Mutating a minibinder against Fc receptor-like protein 3

The target was an Ig-like C2-type domain of human Fc receptor-like protein 3: PVLTFRAPRAHTVVGDLLELHCESLRGSPPILYRFYHEDVTLGNSSAPSGGGASFNLSLTAEHSGNYSCDADNGLGAQHSHGVSLRVT

The starting binder had 91 residues: SSMSLKELLEKLAEIIKDDKEKVEKLKEYVKKGDFKAFFETLLDVIKKNEDLNYAASELEQLIDQDEEDPDIKANMQEIAEFAIELIDELN

Computed backbone of the complex, before any changes:
């Protein structure tokens, strides 16, 4: 799966609403997505009909750092590569 | 926006498929591993298409990542290679 950020502006600041988007581009639904910040679980989201899933955050300074997700369609979890976020 | 990344890439591929010069540039960027230039090219297409403007920040965030980080580069590569496959499927 791949992880992207959807934000109101390119340079995120404290108070912004961020959408973490995880998507298995080639995987078959239903897919369960898990979201991580600094390897600590943030939460889960499911995509029963395909596409990706999102996890929403109201940003604080502590949200800076590395993010990842995994995707599991029942055949074993596949882990994303990491992406970084800086909150100012 | 709740539009999937795959749906965004499909729309971009449909717009780009007939611009042979742009297709060849995008393929060259993937071959060279210049994913920043790849996504800058997609961002230009997004900015010229009002119905896709919602996705500009997603690509700006991709472009702003440290491409020298192997994890970040691999994430970019996966997205870029999939986009090329979509373009090839339409041609």
């Amino acid at each position: 799966p791949v992880l992207t950020f959807r934000a109101p502006r390119a340079h995120t600041v404290v108070g912004d609403l961020l959408e973490l988007h995880c998507e298995s581009l080639r995987g078959s639904p239903p897919i369960l997505y898990r979201f991580y910040h600094e390897d600590v679980t943030l939460g889960n989201s499911s995509a029963p009909s395909g596409g990706g899933a999102s996890f929403n955050l109201s940003l604080t300074a502590e949200h800076s750092g590395n993010y990842s997700c995994d995707a599991d369609n029942g055949l074993g979890a596949q882990h994303s590569h990491g992406v970084s976020l800086r909150v100012t | 926006s709740s539009m999937s990344l795959k749906e965004l890439l499909e729309k971009l591929a449909e717009i780009i498929k007939d611009d042979k010069e742009k297709v060849e540039k995008l393929k060259e960027y993937v071959k060279k591993g210049d994913f920043k230039a790849f996504f800058e090219t997609l961002l230009d297409v997004i900015k010229k298409n009002e119905d896709l403007n919602y996705a500009a920040s997603e690509l700006e965030q991709l472009i702003d990542q440290d491409e020298e980080d192997p994890d970040i580069k691999a994430n970019m590569q996966e997205i870029a290679e999939f986009a090329i496959e979509l373009i090839d499927e339409l041609n």

Every structure and binding outcome described here was predicted by computation, and none was measured in an experiment.

The site comprised the target's N-terminal stretch from V2 to A10, flanked by E23 to R26 and by the loop from H81 to S84. Binder helix 4 lay along the first stretch, where its E58 formed a salt bridge with target R6. Helix 5 ran from target H81, past V2, to L25 and R26, while the start of helix 1 made backbone hydrogen bonds to target E23. Each mutant was built on and compared with the best design so far, called the reference, which at first was the starting binder.

1. For L5I, predicted binding deteriorated relative to the reference. In helix 1, leucine had rested against target L25. Isoleucine kept the backbone hydrogen bond to target E23 but leaned on that residue instead. Moving the side-chain branch closer to the backbone probably spoiled a useful hydrophobic pairing.

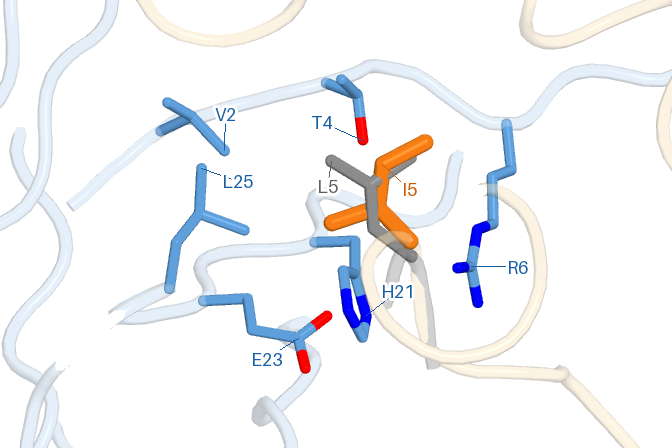
L5I near target E23 and L25, with the old side chain in gray, the new one in orange and target residues in blue. Each close-up shows one of several predicted models, with close polar atoms joined by dashes; the text counts only contacts that most of the models share.

2. The short version for Q61A: likely worse binding. From helix 4, glutamine had contacted target F5 and A10 and hydrogen-bonded to the A10 backbone. Alanine only grazed F5, and was presumably too short to cover this patch.

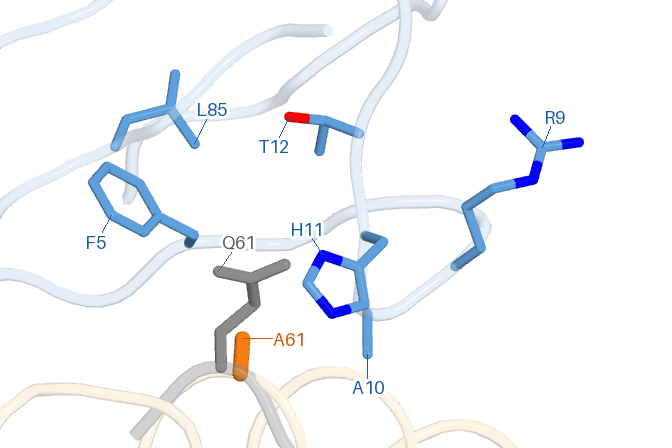
Q61A with target F5, A10 and their neighbors.

3. L62M, when compared with the reference, produced roughly equivalent predicted binding. The helix 4 leucine had sat against target T4, which methionine scarcely reached. Loosening this contact apparently cost little, and the reference stayed as it was.

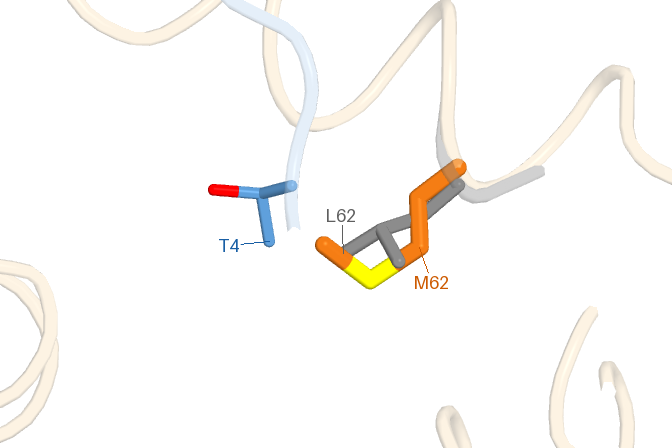
L62M beside target T4.

4. Computationally, the binder carrying I79M bound less favorably than the reference. Methionine in helix 5 kept isoleucine's contact with target V2 and extended to T4. Binder L62 lost its own contact with T4, while binder L5 gained packing against target E23. The longer, more flexible chain may have displaced a neighbor without improving the fit.

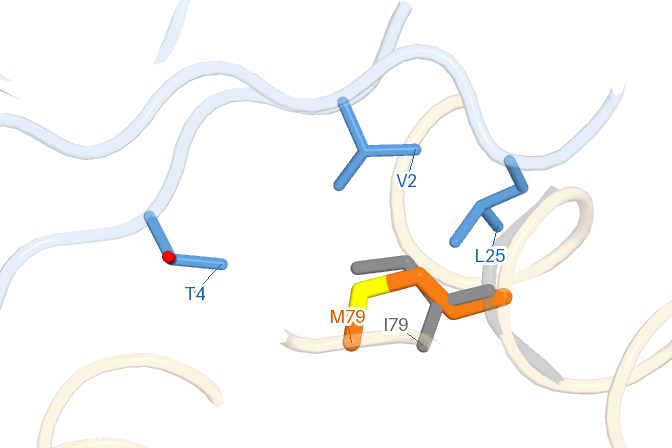
I79M with target V2, T4 and L25.

5. A74L amounted to a predicted upgrade to binding. Both side chains touched target H81 from helix 5, so no new partner explained the gain. Leucine's larger nonpolar surface plausibly covered the histidine ring more fully. This mutant became the reference.

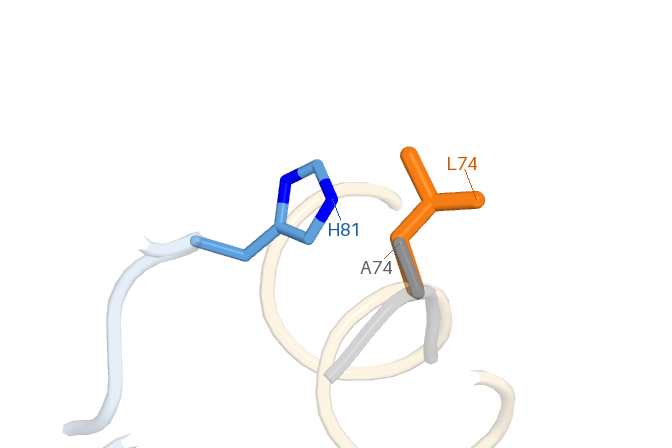
A74L beside target H81.

6. With E78Q, modelled binding fell below that of the reference. Glutamine preserved the helix 5 contact with target V2 and added one with H81. Since the two side chains are similar in shape, the lost negative charge was the likely cause, although no salt bridge had been seen here.

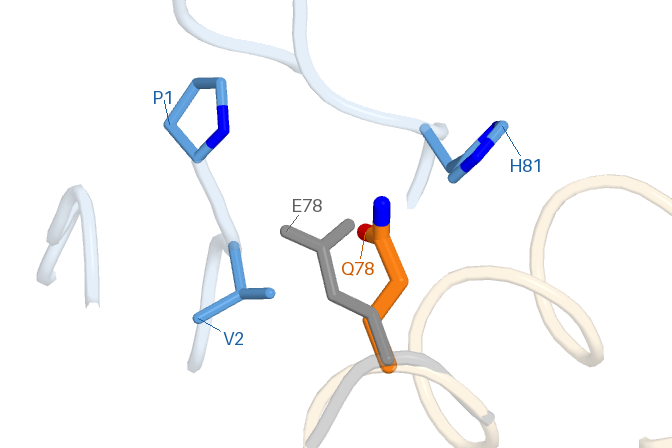
E78Q with target P1, V2 and H81.

7. The short version for Y29F: likely no change in binding. This helix 2 position made no lasting contact with the target before or after. Removing the tyrosine hydroxyl seemed immaterial to the interface, and the mutation was not kept.

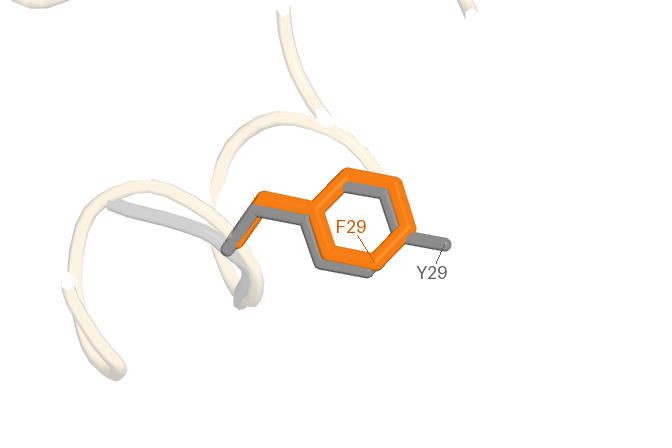
Y29F, with no target residue near enough to be shown.

8. N75Q produced far looser predicted binding than the reference. Asparagine in helix 5 had hydrogen-bonded to the backbone of target L3. Glutamine kept that bond and also pressed against target V2 and H81, so the contacts alone did not explain the large loss. Fitting an extra methylene between two backbones may have strained the geometry.

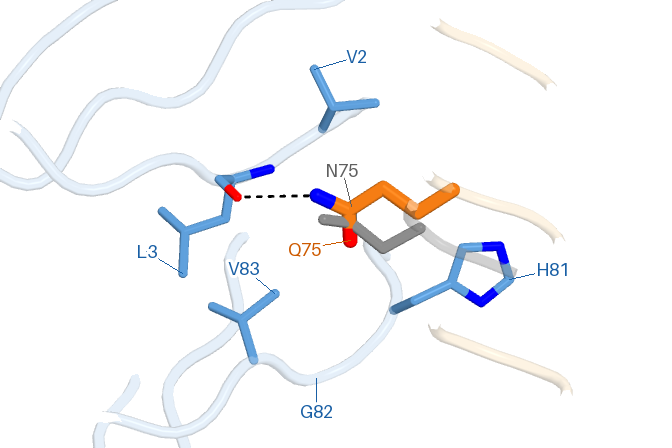
N75Q among target V2, L3, H81, G82 and V83.

9. Computationally, the I72V mutant bound comparably to the reference and was not adopted. Isoleucine and valine alike only brushed target G82, V83 and S84 from helix 5. The missing carbon had probably contributed little to so light a contact.

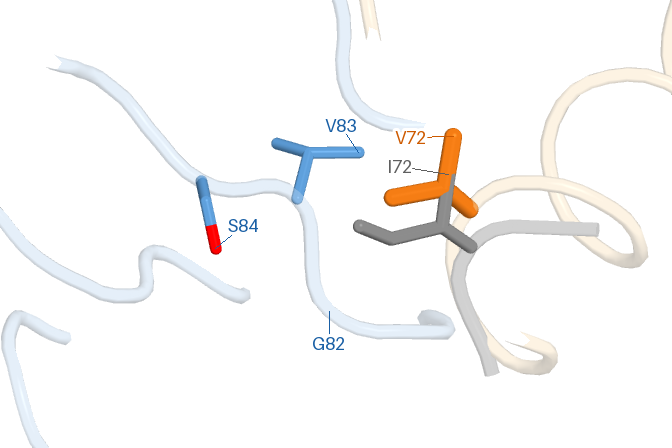
I72V facing target G82, V83 and S84.

10. L74H was a downgrade to predicted binding. Histidine still met target H81. Elsewhere, binder S2 gained a hydrogen bond to target E19, and binder I72 and N75 gained contacts with target V83 and V2, respectively. These additions did not compensate. With leucine ahead of both alanine and histidine, position 74 appeared to favor nonpolar bulk.

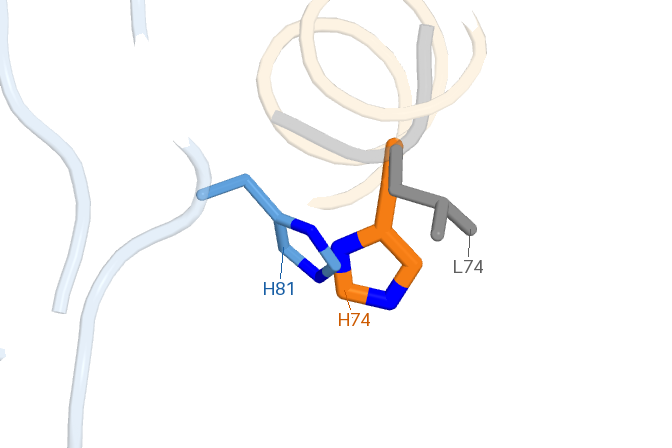
L74H next to target H81.

11. For Q61M, predicted binding improved relative to the reference. In the reference, glutamine had touched target F5 and hydrogen-bonded to the A10 backbone. Methionine gave up that bond and lay against both residues, while binder Q65 gained packing against target S84. A long hydrophobic chain seemed to suit this nonpolar patch better than an amide, which is costly to remove from water. Q61M joined A74L in the reference.

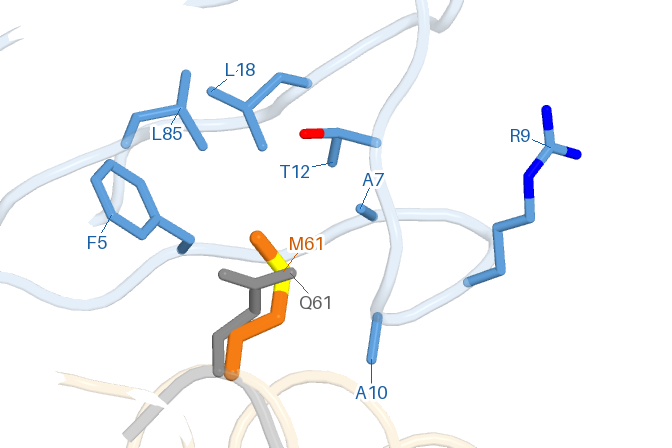
Q61M with target F5, A10, L18 and surrounding residues.

12. The short version for E78K: likely much worse binding. Glutamate's contact with target V2 disappeared, and lysine instead met target S58, outside the original site. Binder S2 also gained a hydrogen bond to target R6. Reversing the charge may have unsettled the docking, perhaps through repulsion from a target face that carried R6 and R26.

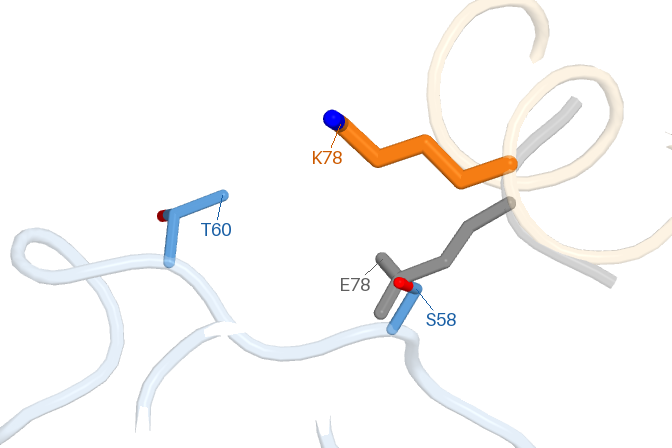
E78K with target S58 and T60, the old binder superimposed on the new pose.

13. E78Y, set against the reference, gave looser computed binding. Tyrosine stayed on target V2 and reached L25, touching it and hydrogen-bonding to its backbone. However, binder D71 lost its hydrogen bonds to target H81 and G82, and binder N75 lost its bond to target L3. The ring may have levered helix 5 out of place, and like the other replacements here it removed the negative charge.

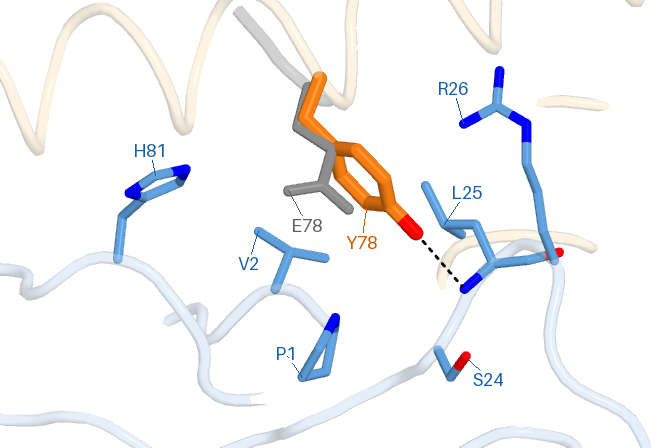
E78Y with target V2, L25, H81 and nearby residues.

14. Computationally, the binder carrying D71E bound about as well as the reference. Aspartate in helix 5 had rested on target H81 and hydrogen-bonded to it and to the G82 backbone. Glutamate touched both residues but kept only the backbone bond, and binder Q65 lost its packing against target V83 and S84. The retained carboxylate may have been enough to sustain the fit. The reference kept D71.

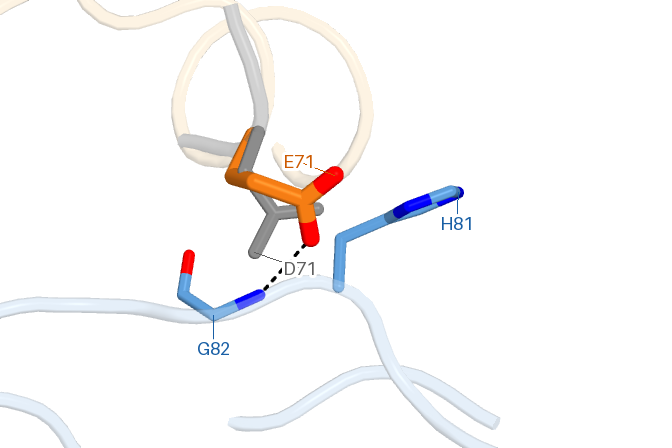
D71E beside target H81 and G82.

15. M61F was a neutral mutation for predicted binding. Phenylalanine covered target F5 and A10, as methionine had, and spread to A7, T12 and L18. Binder S57 gained contact with target A10, while binder Q65 lost packing against target S84. The patch seemed to accept either large hydrophobic residue, with no net benefit from the wider footprint, so methionine stayed.

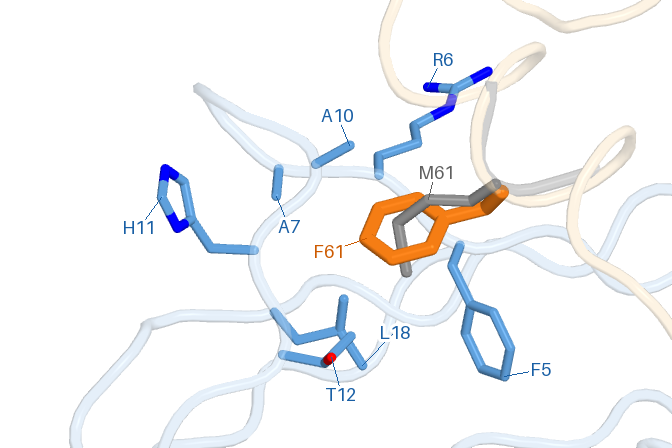
M61F among target residues including F5, A7, A10, T12 and L18.

16. With Q65A, expected binding deteriorated relative to the reference. From the loop between helices 4 and 5, glutamine had lain against target V83 and S84 and hydrogen-bonded to the S84 backbone. Alanine made no consistent contact, and binder D71 also lost its bonds to target H81 and G82. Glutamine therefore seemed to steady this whole end of the interface.

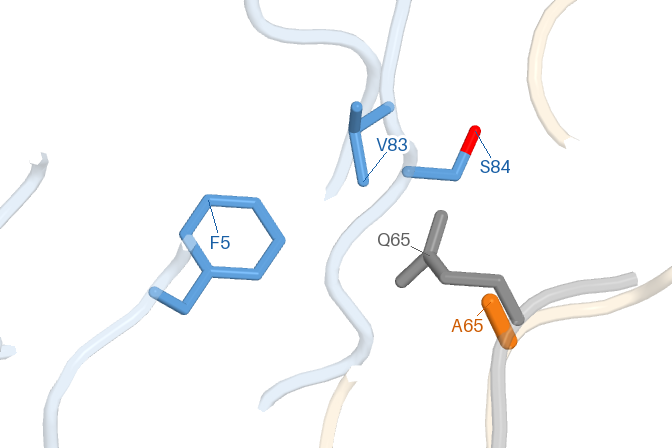
Q65A with target F5, V83 and S84.

17. The short version for A55Y: likely better binding. Alanine in helix 4 had made no lasting target contact, and tyrosine just skimmed target R6. Binder S57 gained contact with target A10, while binder Q65 lost packing against target S84. Aromatic rings can pair favorably with arginine, but such a faint contact left the cause uncertain. A55Y was carried into the reference.

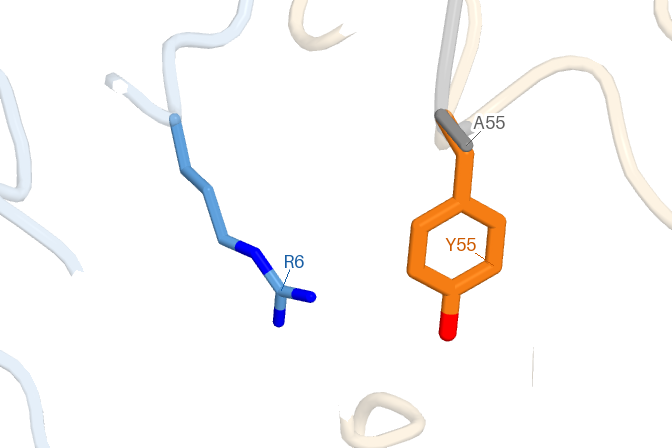
A55Y near target R6.

18. D71L produced looser modelled binding than the reference. Leucine made only glancing contact with target H81 and G82, and both of aspartate's hydrogen bonds vanished. Binder L62 settled against target T4, while binder S57 lost contact with target A10. Since glutamate had been tolerated, this position probably needed a polar group able to bond with the target loop.

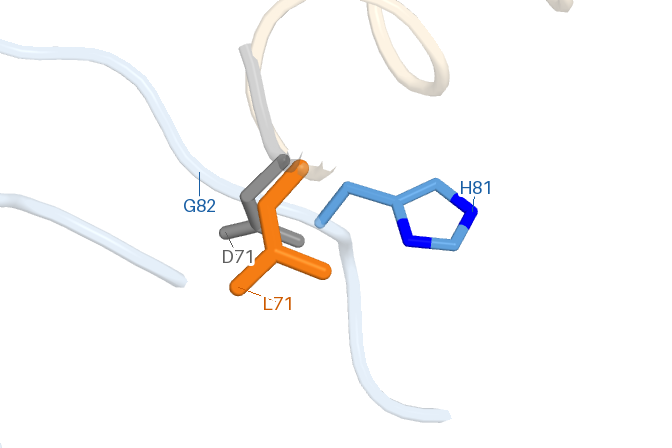
D71L facing target H81 and G82.

19. Computationally, the Q65I mutant bound far less favorably than the reference. Isoleucine still touched target V83 but lost the bond to the S84 backbone. Binder S4 lost its hydrogen bond to target E23, and binder S57 its packing against target R9 and A10. New bonds from binder S2 and Y54 to target E19, and closer contact between binder Y55 and target R6, did not make up the difference. As with alanine, losing the amide apparently disturbed more than the local fit.

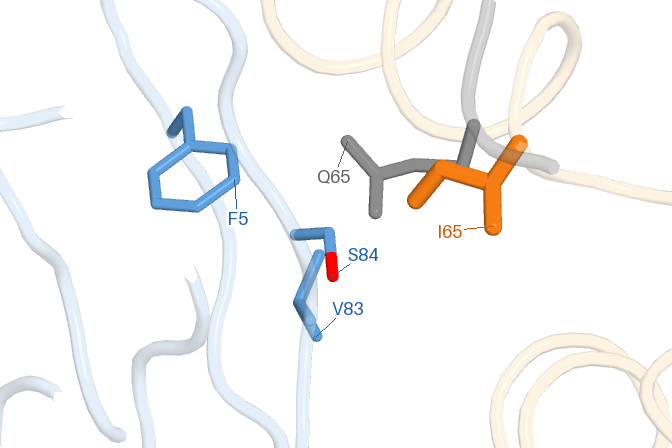
Q65I with target F5, V83 and S84.

The best design carried A55Y/Q61M/A74L and was predicted to bind far better than the starting binder. Its sequence was: SSMSLKELLEKLAEIIKDDKEKVEKLKEYVKKGDFKAFFETLLDVIKKNEDLNYYASELEMLIDQDEEDPDIKLNMQEIAEFAIELIDELN

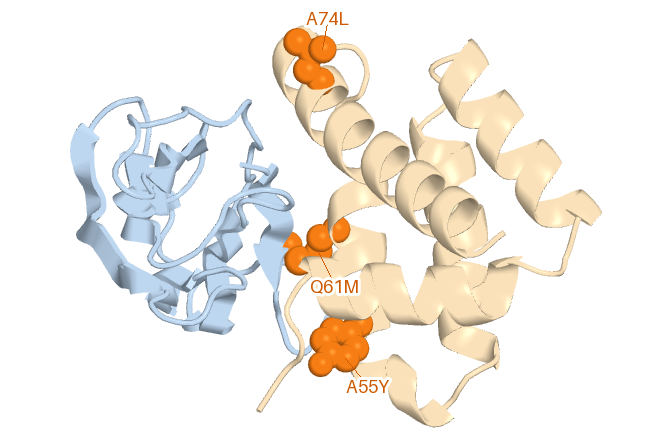
The final complex, with the target in pale blue, the binder in pale orange and the A55Y/Q61M/A74L side chains as orange spheres.

The predictions favored sizeable hydrophobic side chains at two binder positions: methionine or phenylalanine at 61, over target F5 and A10, and leucine at 74, against target H81. They also preferred tyrosine to alanine at 55, near target R6. Shape appeared to matter at binder L5 and I79, which faced target L25 and V2 and outperformed similar hydrophobic replacements. Positions 29, 62 and 72 tolerated conservative mutations.

Where binder side chains met the backbone of target S84, G82 and L3, the predictions favored polar groups of suitable reach: glutamine at 65, aspartate or glutamate at 71, and asparagine at 75. Glutamate was the best residue tried at 78. The salt bridges from binder E58 and E85 to target R6 and R26, and the contact of binder F82 with target L25 and R26, remained in the final design but were never tested by mutation.

The predictions weighed most heavily against lengthening N75, reversing the charge at 78 and placing isoleucine at 65. Extra contacts alone were a poor guide, since several mutants gained them and fared worse. The favored pattern added nonpolar or aromatic bulk at a few receptive spots while preserving the hydrogen bonds to target L3, G82 and S84.